Biochemist: How does a binder grip a site where oily side chains lie among polar groups that water already satisfies? That is the problem posed by this glutaredoxin domain-containing protein from Mesangiospermae, a group of flowering plants. Our binder is a nanobody, numbered sequentially along its chain rather than by an antibody scheme.

Target sequence: MALVTRLGSEYPVVIFSKSSCSMSHSIKSLLSSFGANLRVYEIDEDSNGQQMETELKALGRKPSVPAVFIGQELIGGSNEIFSLHLKGKLVPLLLNANAIWL

Starting nanobody: QWQLVESGGGLVQAGGSLRLSCTASGFTSDDVALGWYRQTAGNEREWVALISSSLRALYADSVKGRFTISRDNAKNTVYLQMNSLKPEDTAVYYCTALERNERRGRPDKYWGQGTPVTVSS

Structural biologist: All the structures and changes in binding here are computed, and none is measured. At the start, the nanobody's framework residue W47 rests against V91, P92 and L95 in a target helix. In CDR2, L50, S52 and R56 gather around the target's last residue, L102. In CDR3, R100, R106, P107 and K109 meet the target's C-terminal stretch, including N98 and W101. Each trial is compared with the best design so far, which I call the reference.

Biochemist: The first trial is G105I, giving a CDR3 glycine a branched, oily side chain. What happens?

Structural biologist: It comes out behind in the prediction. The glycine only grazes target Y11 and W101, and with isoleucine the nanobody cannot be placed reliably, so there are no new contacts to interpret. Branching next to the backbone may restrict the loop, but that is a guess. The starting design remains the reference.

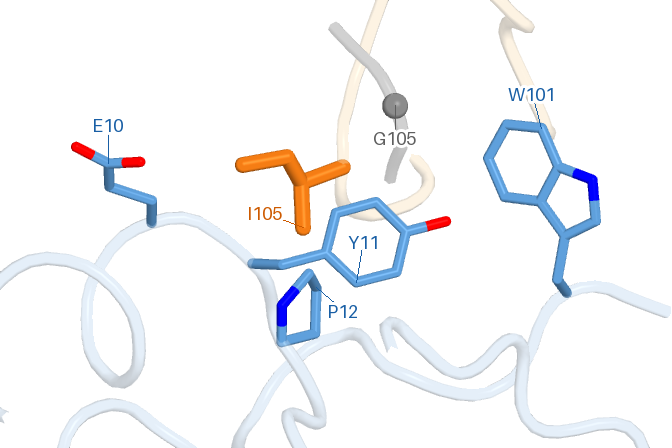
G105I laid onto the earlier design's pose, with the old side chain in gray, the new one in orange, and target E10, Y11, P12 and W101 in blue. These views use one predicted model apiece and draw its polar contacts as dashes; some don't hold up in repeat predictions, and the text doesn't count them.

Biochemist: What about P107V, further along that loop?

Structural biologist: Predicted affinity rises, and this becomes the reference. Valine keeps proline's contacts with target N98 and W101 and adds a hydrogen bond between its own backbone and that of N98. Proline has no backbone NH and a constraining ring, so replacing it plausibly allows the chains to pair. Elsewhere, binder L58 gains contact with target F34 and binder K109 hydrogen-bonds to N98, while binder R106 lets go of N98.

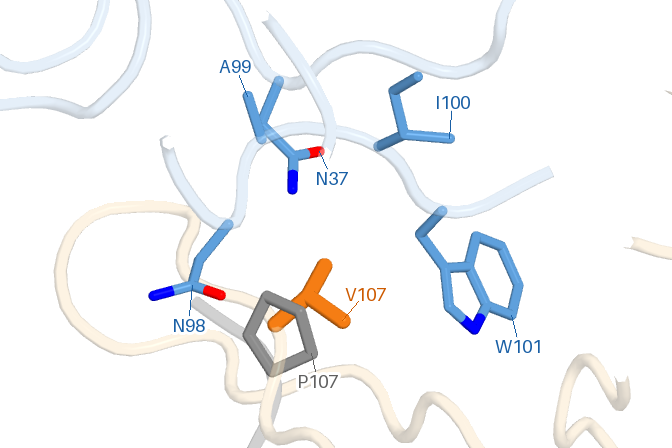
P107V beside target N37, N98, A99, I100 and W101.

Biochemist: With V107 carried forward, how does S52D in CDR2 fare?

Structural biologist: It is predicted to bind worse. Serine and aspartate both lie against target L102, and binder V107 even gains contact with target I100, so the contacts don't explain the loss. Possibly it is costly to strip water from a charged group beside a leucine.

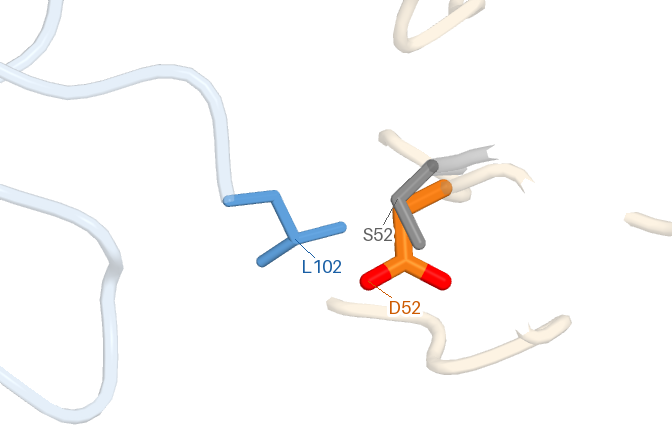
S52D next to target L102.

Biochemist: R103E reverses a charge in CDR3. Does that register?

Structural biologist: Predicted binding is about the same. Neither arginine nor glutamate holds a lasting contact with the target, which probably explains why either charge is acceptable. Binder V107 again reaches target I100, but the reference keeps R103.

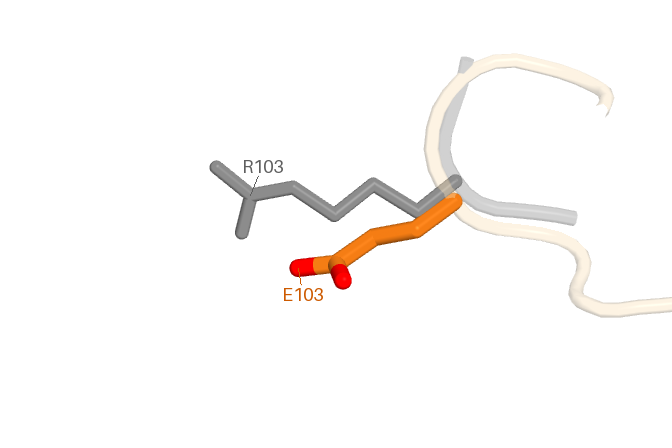
R103E, with no target residue near enough to be drawn.

Biochemist: And R104K, which preserves the charge next door?

Structural biologist: That mutation is predicted to be harmless, though it brings no gain and isn't kept. Arginine leans against target Y11, whereas the shorter lysine hardly reaches it, and binder L58 also slips off target F34. Neither contact seems essential in this setting.

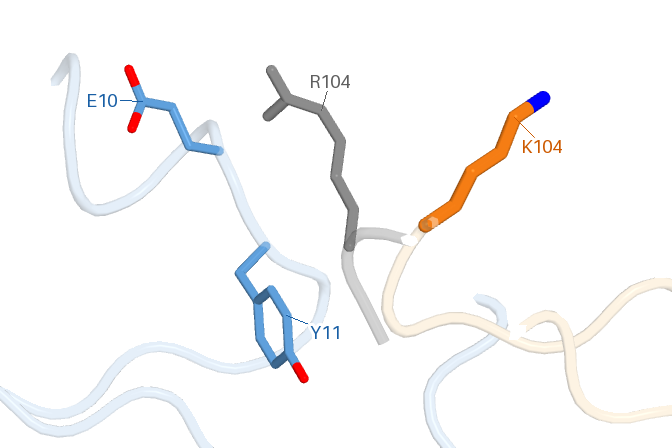
R104K near target E10 and Y11.

Biochemist: V107I makes the new valine one carbon larger. What is the result?

Structural biologist: Predicted affinity falls, so valine stays. Isoleucine still touches target N98 and W101, but the backbone hydrogen bond to N98 disappears, as does the contact between binder L58 and target F34. Isoleucine has a backbone NH, so simply removing proline isn't sufficient. I infer that the side chain must also be small enough to let the backbones approach.

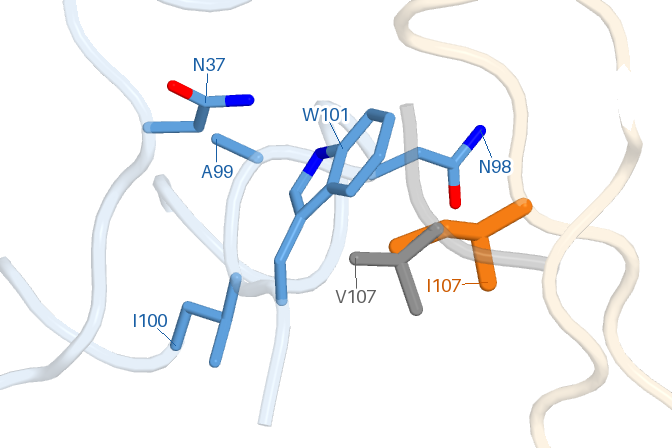
V107I with target N37, N98, A99, I100 and W101.

Biochemist: What does L58P do in CDR2?

Structural biologist: It is predicted to be harmful. Leucine spans target F34 and L102, both hydrophobic, while proline retains only L102. Its ring has less reach and also constrains the backbone, and either property could contribute.

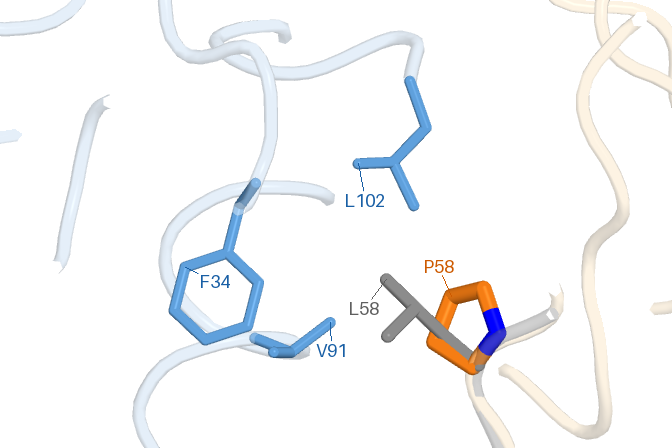
L58P with target F34, V91 and L102.

Biochemist: Back in CDR3, G105E introduces an acid. How does it compare?

Structural biologist: It comes out level in the prediction, and glycine stays. In the current reference, G105 makes a backbone hydrogen bond to target N37. Glutamate exchanges that for contact with target Y11 and a salt bridge to target R39. The gains may just offset the lost bond and the cost of partly dehydrating the charges. A new salt bridge need not mean a net benefit.

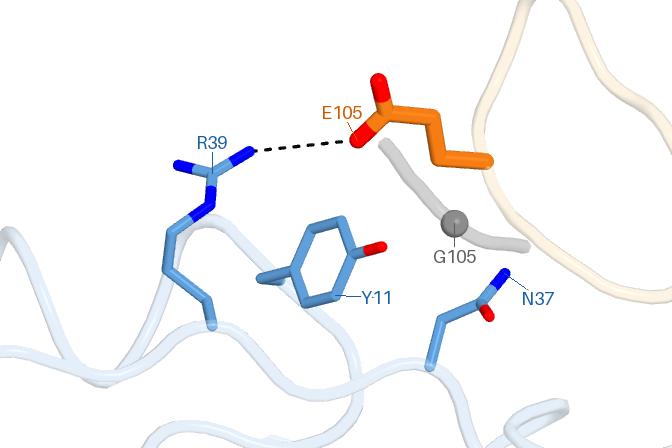
G105E among target Y11, N37 and R39.

Biochemist: I51V trims a CDR2 side chain. Any effect?

Structural biologist: Predicted affinity is essentially unchanged. Isoleucine only brushes target L102, and valine has no consistent contact, so there seems to be little at the interface to lose. The mutation isn't carried forward.

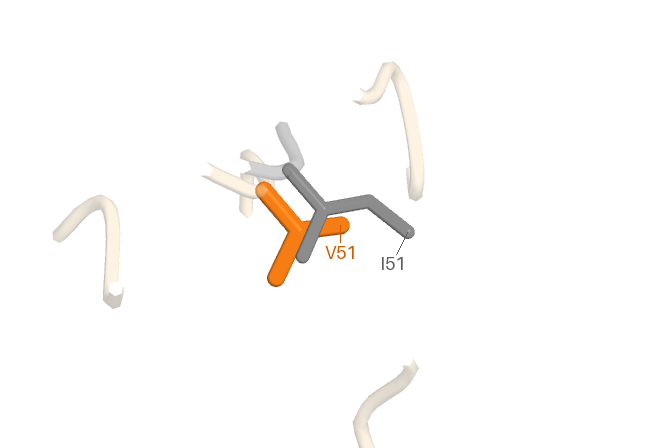
I51V, with no target residue within drawing distance.

Biochemist: And removing a side chain altogether, with L58G?

Structural biologist: Predicted binding is weaker. Where leucine meets target F34 and L102, glycine manages only a faint touch on L102. Nearby, binder S52 loses L102 and binder R56 loses its hydrogen bond to the backbone of target S33, although binder V107 picks up target I100. The leucine may help hold this part of CDR2 in position, in addition to supplying an oily surface.

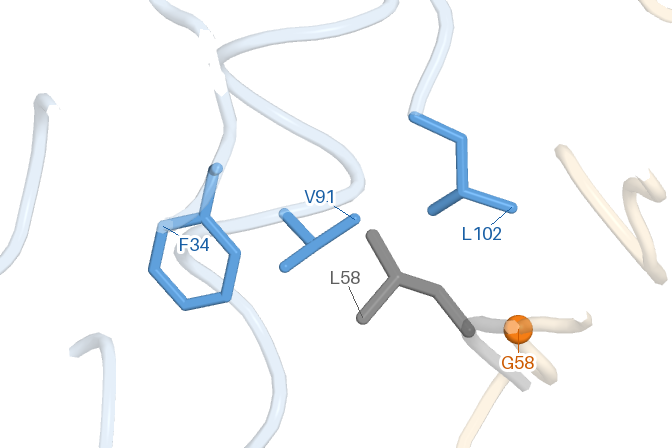
L58G facing target F34, V91 and L102.

Biochemist: R106F trades a charge in CDR3 for an aromatic ring. Which way does that go?

Structural biologist: Neither way: it is predicted to bind about as well, and arginine remains. Arginine contacts target P12, while phenylalanine spreads across E10, Y11 and P12 of the target. Meanwhile binder L58 loses target F34. The changes may cancel, or the broader contact may simply be worth little.

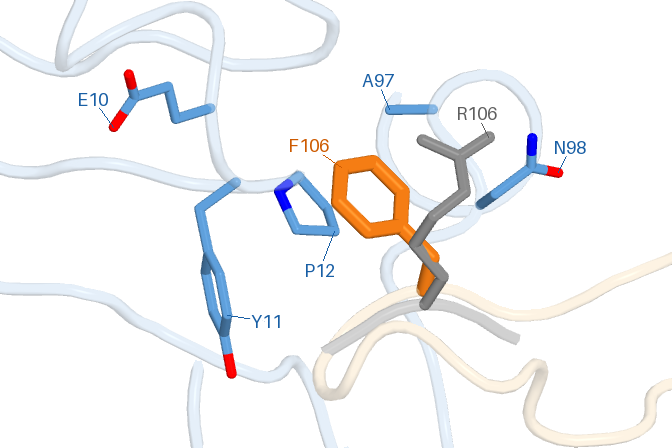
R106F alongside target E10, Y11, P12, A97 and N98.

Biochemist: What happens when CDR2 gives up an arginine, in R56G?

Structural biologist: Predicted affinity holds steady. The hydrogen bond to the backbone of target S33 goes, and the nanobody settles differently. Binder L50 and L58 leave target L102, and L58 also leaves target F34. In their place, binder A33 and L98 meet L102, and binder L55 meets F34. Covering the same hydrophobic residues by other means apparently compensates. The reference is unchanged.

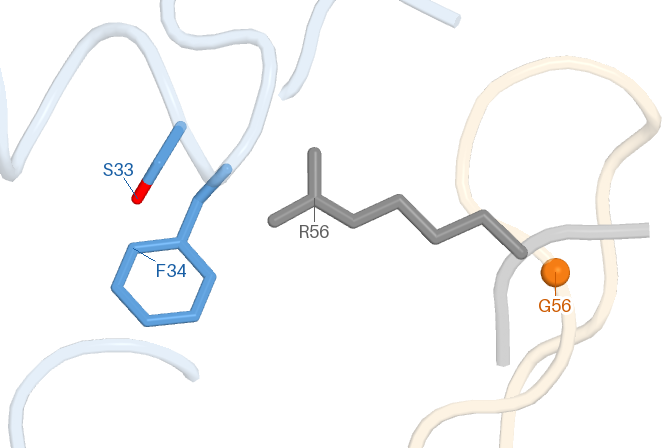
R56G near target S33 and F34.

Biochemist: How about L98F, enlarging a leucine in the nanobody's CDR3?

Structural biologist: That variant comes out behind in the prediction. Leucine only skims target L95, I100 and W101. Phenylalanine sits more fully against L95 and W101, and binder L50 also gains contact with L95. Those additions don't account for the outcome, though the rigid ring might crowd its surroundings.

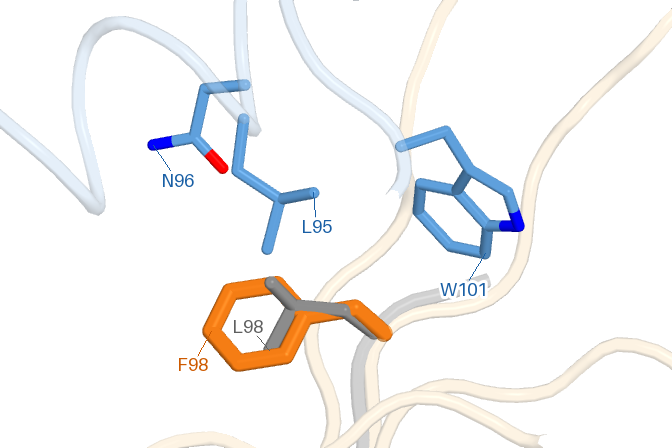
L98F with target L95, N96 and W101, the old binder laid onto the new pose.

Biochemist: L58Y puts an aromatic ring into CDR2. What does the prediction say?

Structural biologist: Predicted affinity falls. Tyrosine keeps target L102 but loses F34, and binder R56 loses its bond to the target S33 backbone. New contacts from binder L50 to target L95 and from binder V107 to target I100 don't make up for it. Since proline, glycine and tyrosine all trail leucine, I suspect its size and shape suit this spot. The F34 contact alone is an incomplete explanation, because other trials lose it without penalty.

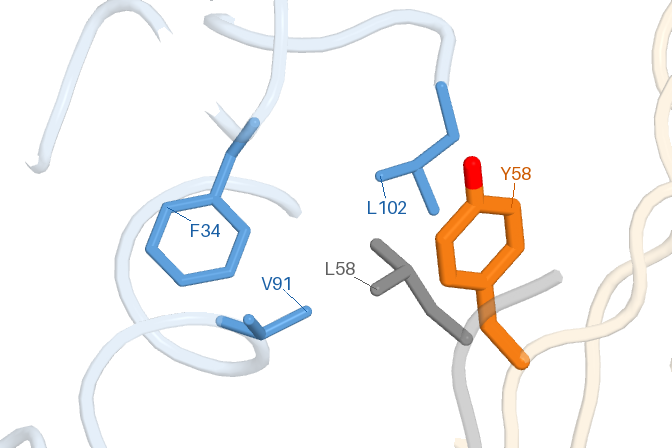
L58Y beside target F34, V91 and L102.

Biochemist: R100K swaps one basic residue for another in CDR3. Does it matter?

Structural biologist: It is predicted to be harmless. Both side chains lie against target W101, as long, positively charged residues often do with aromatic rings. Binder V107 adds contact with target I100, but without an overall gain the reference retains arginine.

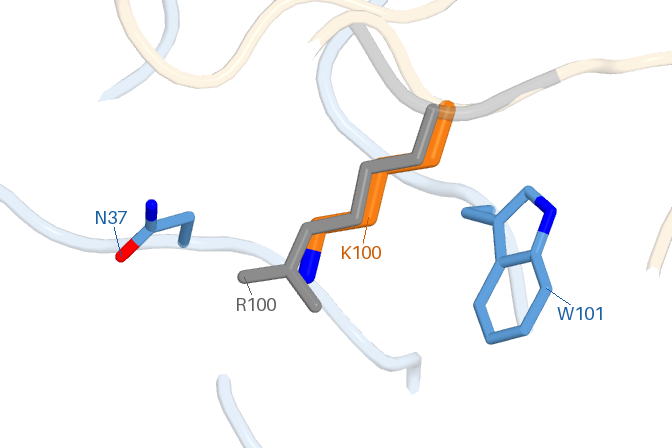
R100K with target N37 and W101.

Biochemist: And L50Y, at the beginning of CDR2?

Structural biologist: This one is predicted to bind worse, so leucine stays. Leucine touches target L102, and tyrosine extends that to target L95 and I100. However, binder K109 loses its hydrogen bond to target N98. The added bulk may disturb how CDR3 sits, or the hydroxyl may be poorly satisfied among oily neighbours.

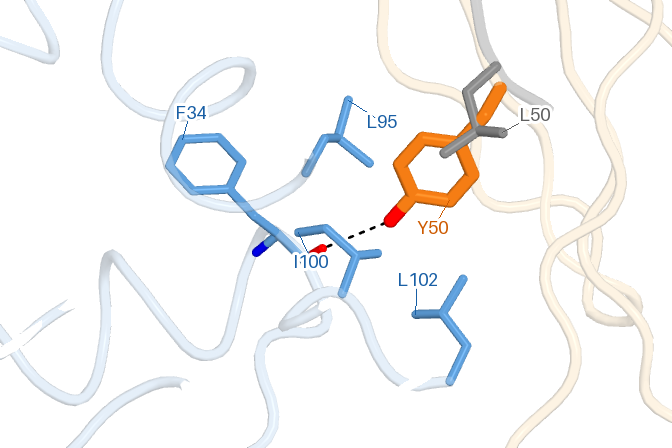
L50Y amid target F34, L95, I100 and L102.

Biochemist: What about G105H, placing an imidazole ring in CDR3?

Structural biologist: Predicted binding is far stronger, making this the new reference. Histidine preserves glycine's backbone hydrogen bond to target N37 and also rests against target Y11. Binder R100 gains a hydrogen bond to the backbone of target W101, and binder E102 gains contact with that tryptophan, while binder L58 loses target L102.

Glutamate also reaches Y11 but gives up N37, so histidine's advantage may lie in engaging both and settling the loop around W101. Isoleucine's result suggests that bulk alone isn't enough, although that trial still has proline at binder position 107.

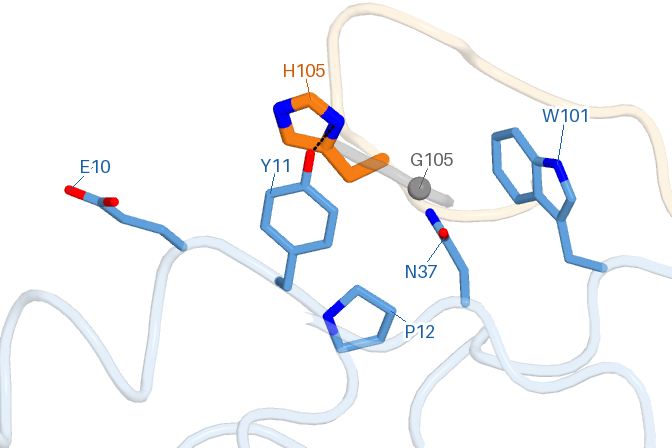
G105H with target E10, Y11, P12, N37 and W101.

Biochemist: Which design is best overall, then?

Structural biologist: The one carrying G105H/P107V. It is predicted to bind far better than the starting nanobody, and its interface is modelled with confidence.

Final nanobody: QWQLVESGGGLVQAGGSLRLSCTASGFTSDDVALGWYRQTAGNEREWVALISSSLRALYADSVKGRFTISRDNAKNTVYLQMNSLKPEDTAVYYCTALERNERRHRVDKYWGQGTPVTVSS

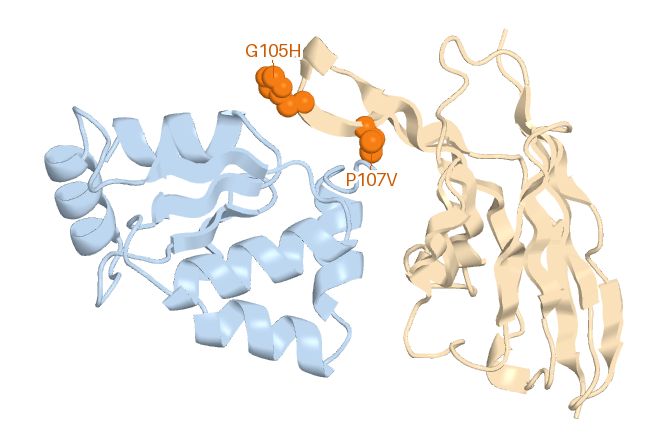
The whole final complex, with the target in pale blue, the binder in pale orange and the side chains of G105H/P107V as orange spheres.

Biochemist: So what does this target want from a binder?

Structural biologist: The predictions favor a CDR3 that combines backbone hydrogen bonds with close contact against the target's aromatic rings. At binder position 107, that means a compact valine that touches target W101 and pairs with the N98 backbone. At binder position 105, it means histidine, which meets target Y11 while keeping the bond to N37. Around them, the binder's long basic residues hydrogen-bond to the target backbone: R100 at W101 and L102, R106 at S9 and E10, and K109 at L95.

On the oily side, binder W47 covers the target helix, though no trial tests it, while binder L50 and the small, neutral S52 meet target L102. Leucine is also favored at binder position 58, with the caveat that those comparisons precede G105H, which loosens its contact. Binder positions 51, 56, 100, 103, 104 and 106 tolerate the substitutions tried.

The predictions argue against aspartate at binder position 52, isoleucine at 105, proline or isoleucine at 107, glycine or proline at 58, and the aromatic replacements tried at 50, 58 and 98. Above all, they favor side chains that add contact while preserving the hydrogen bonds around them.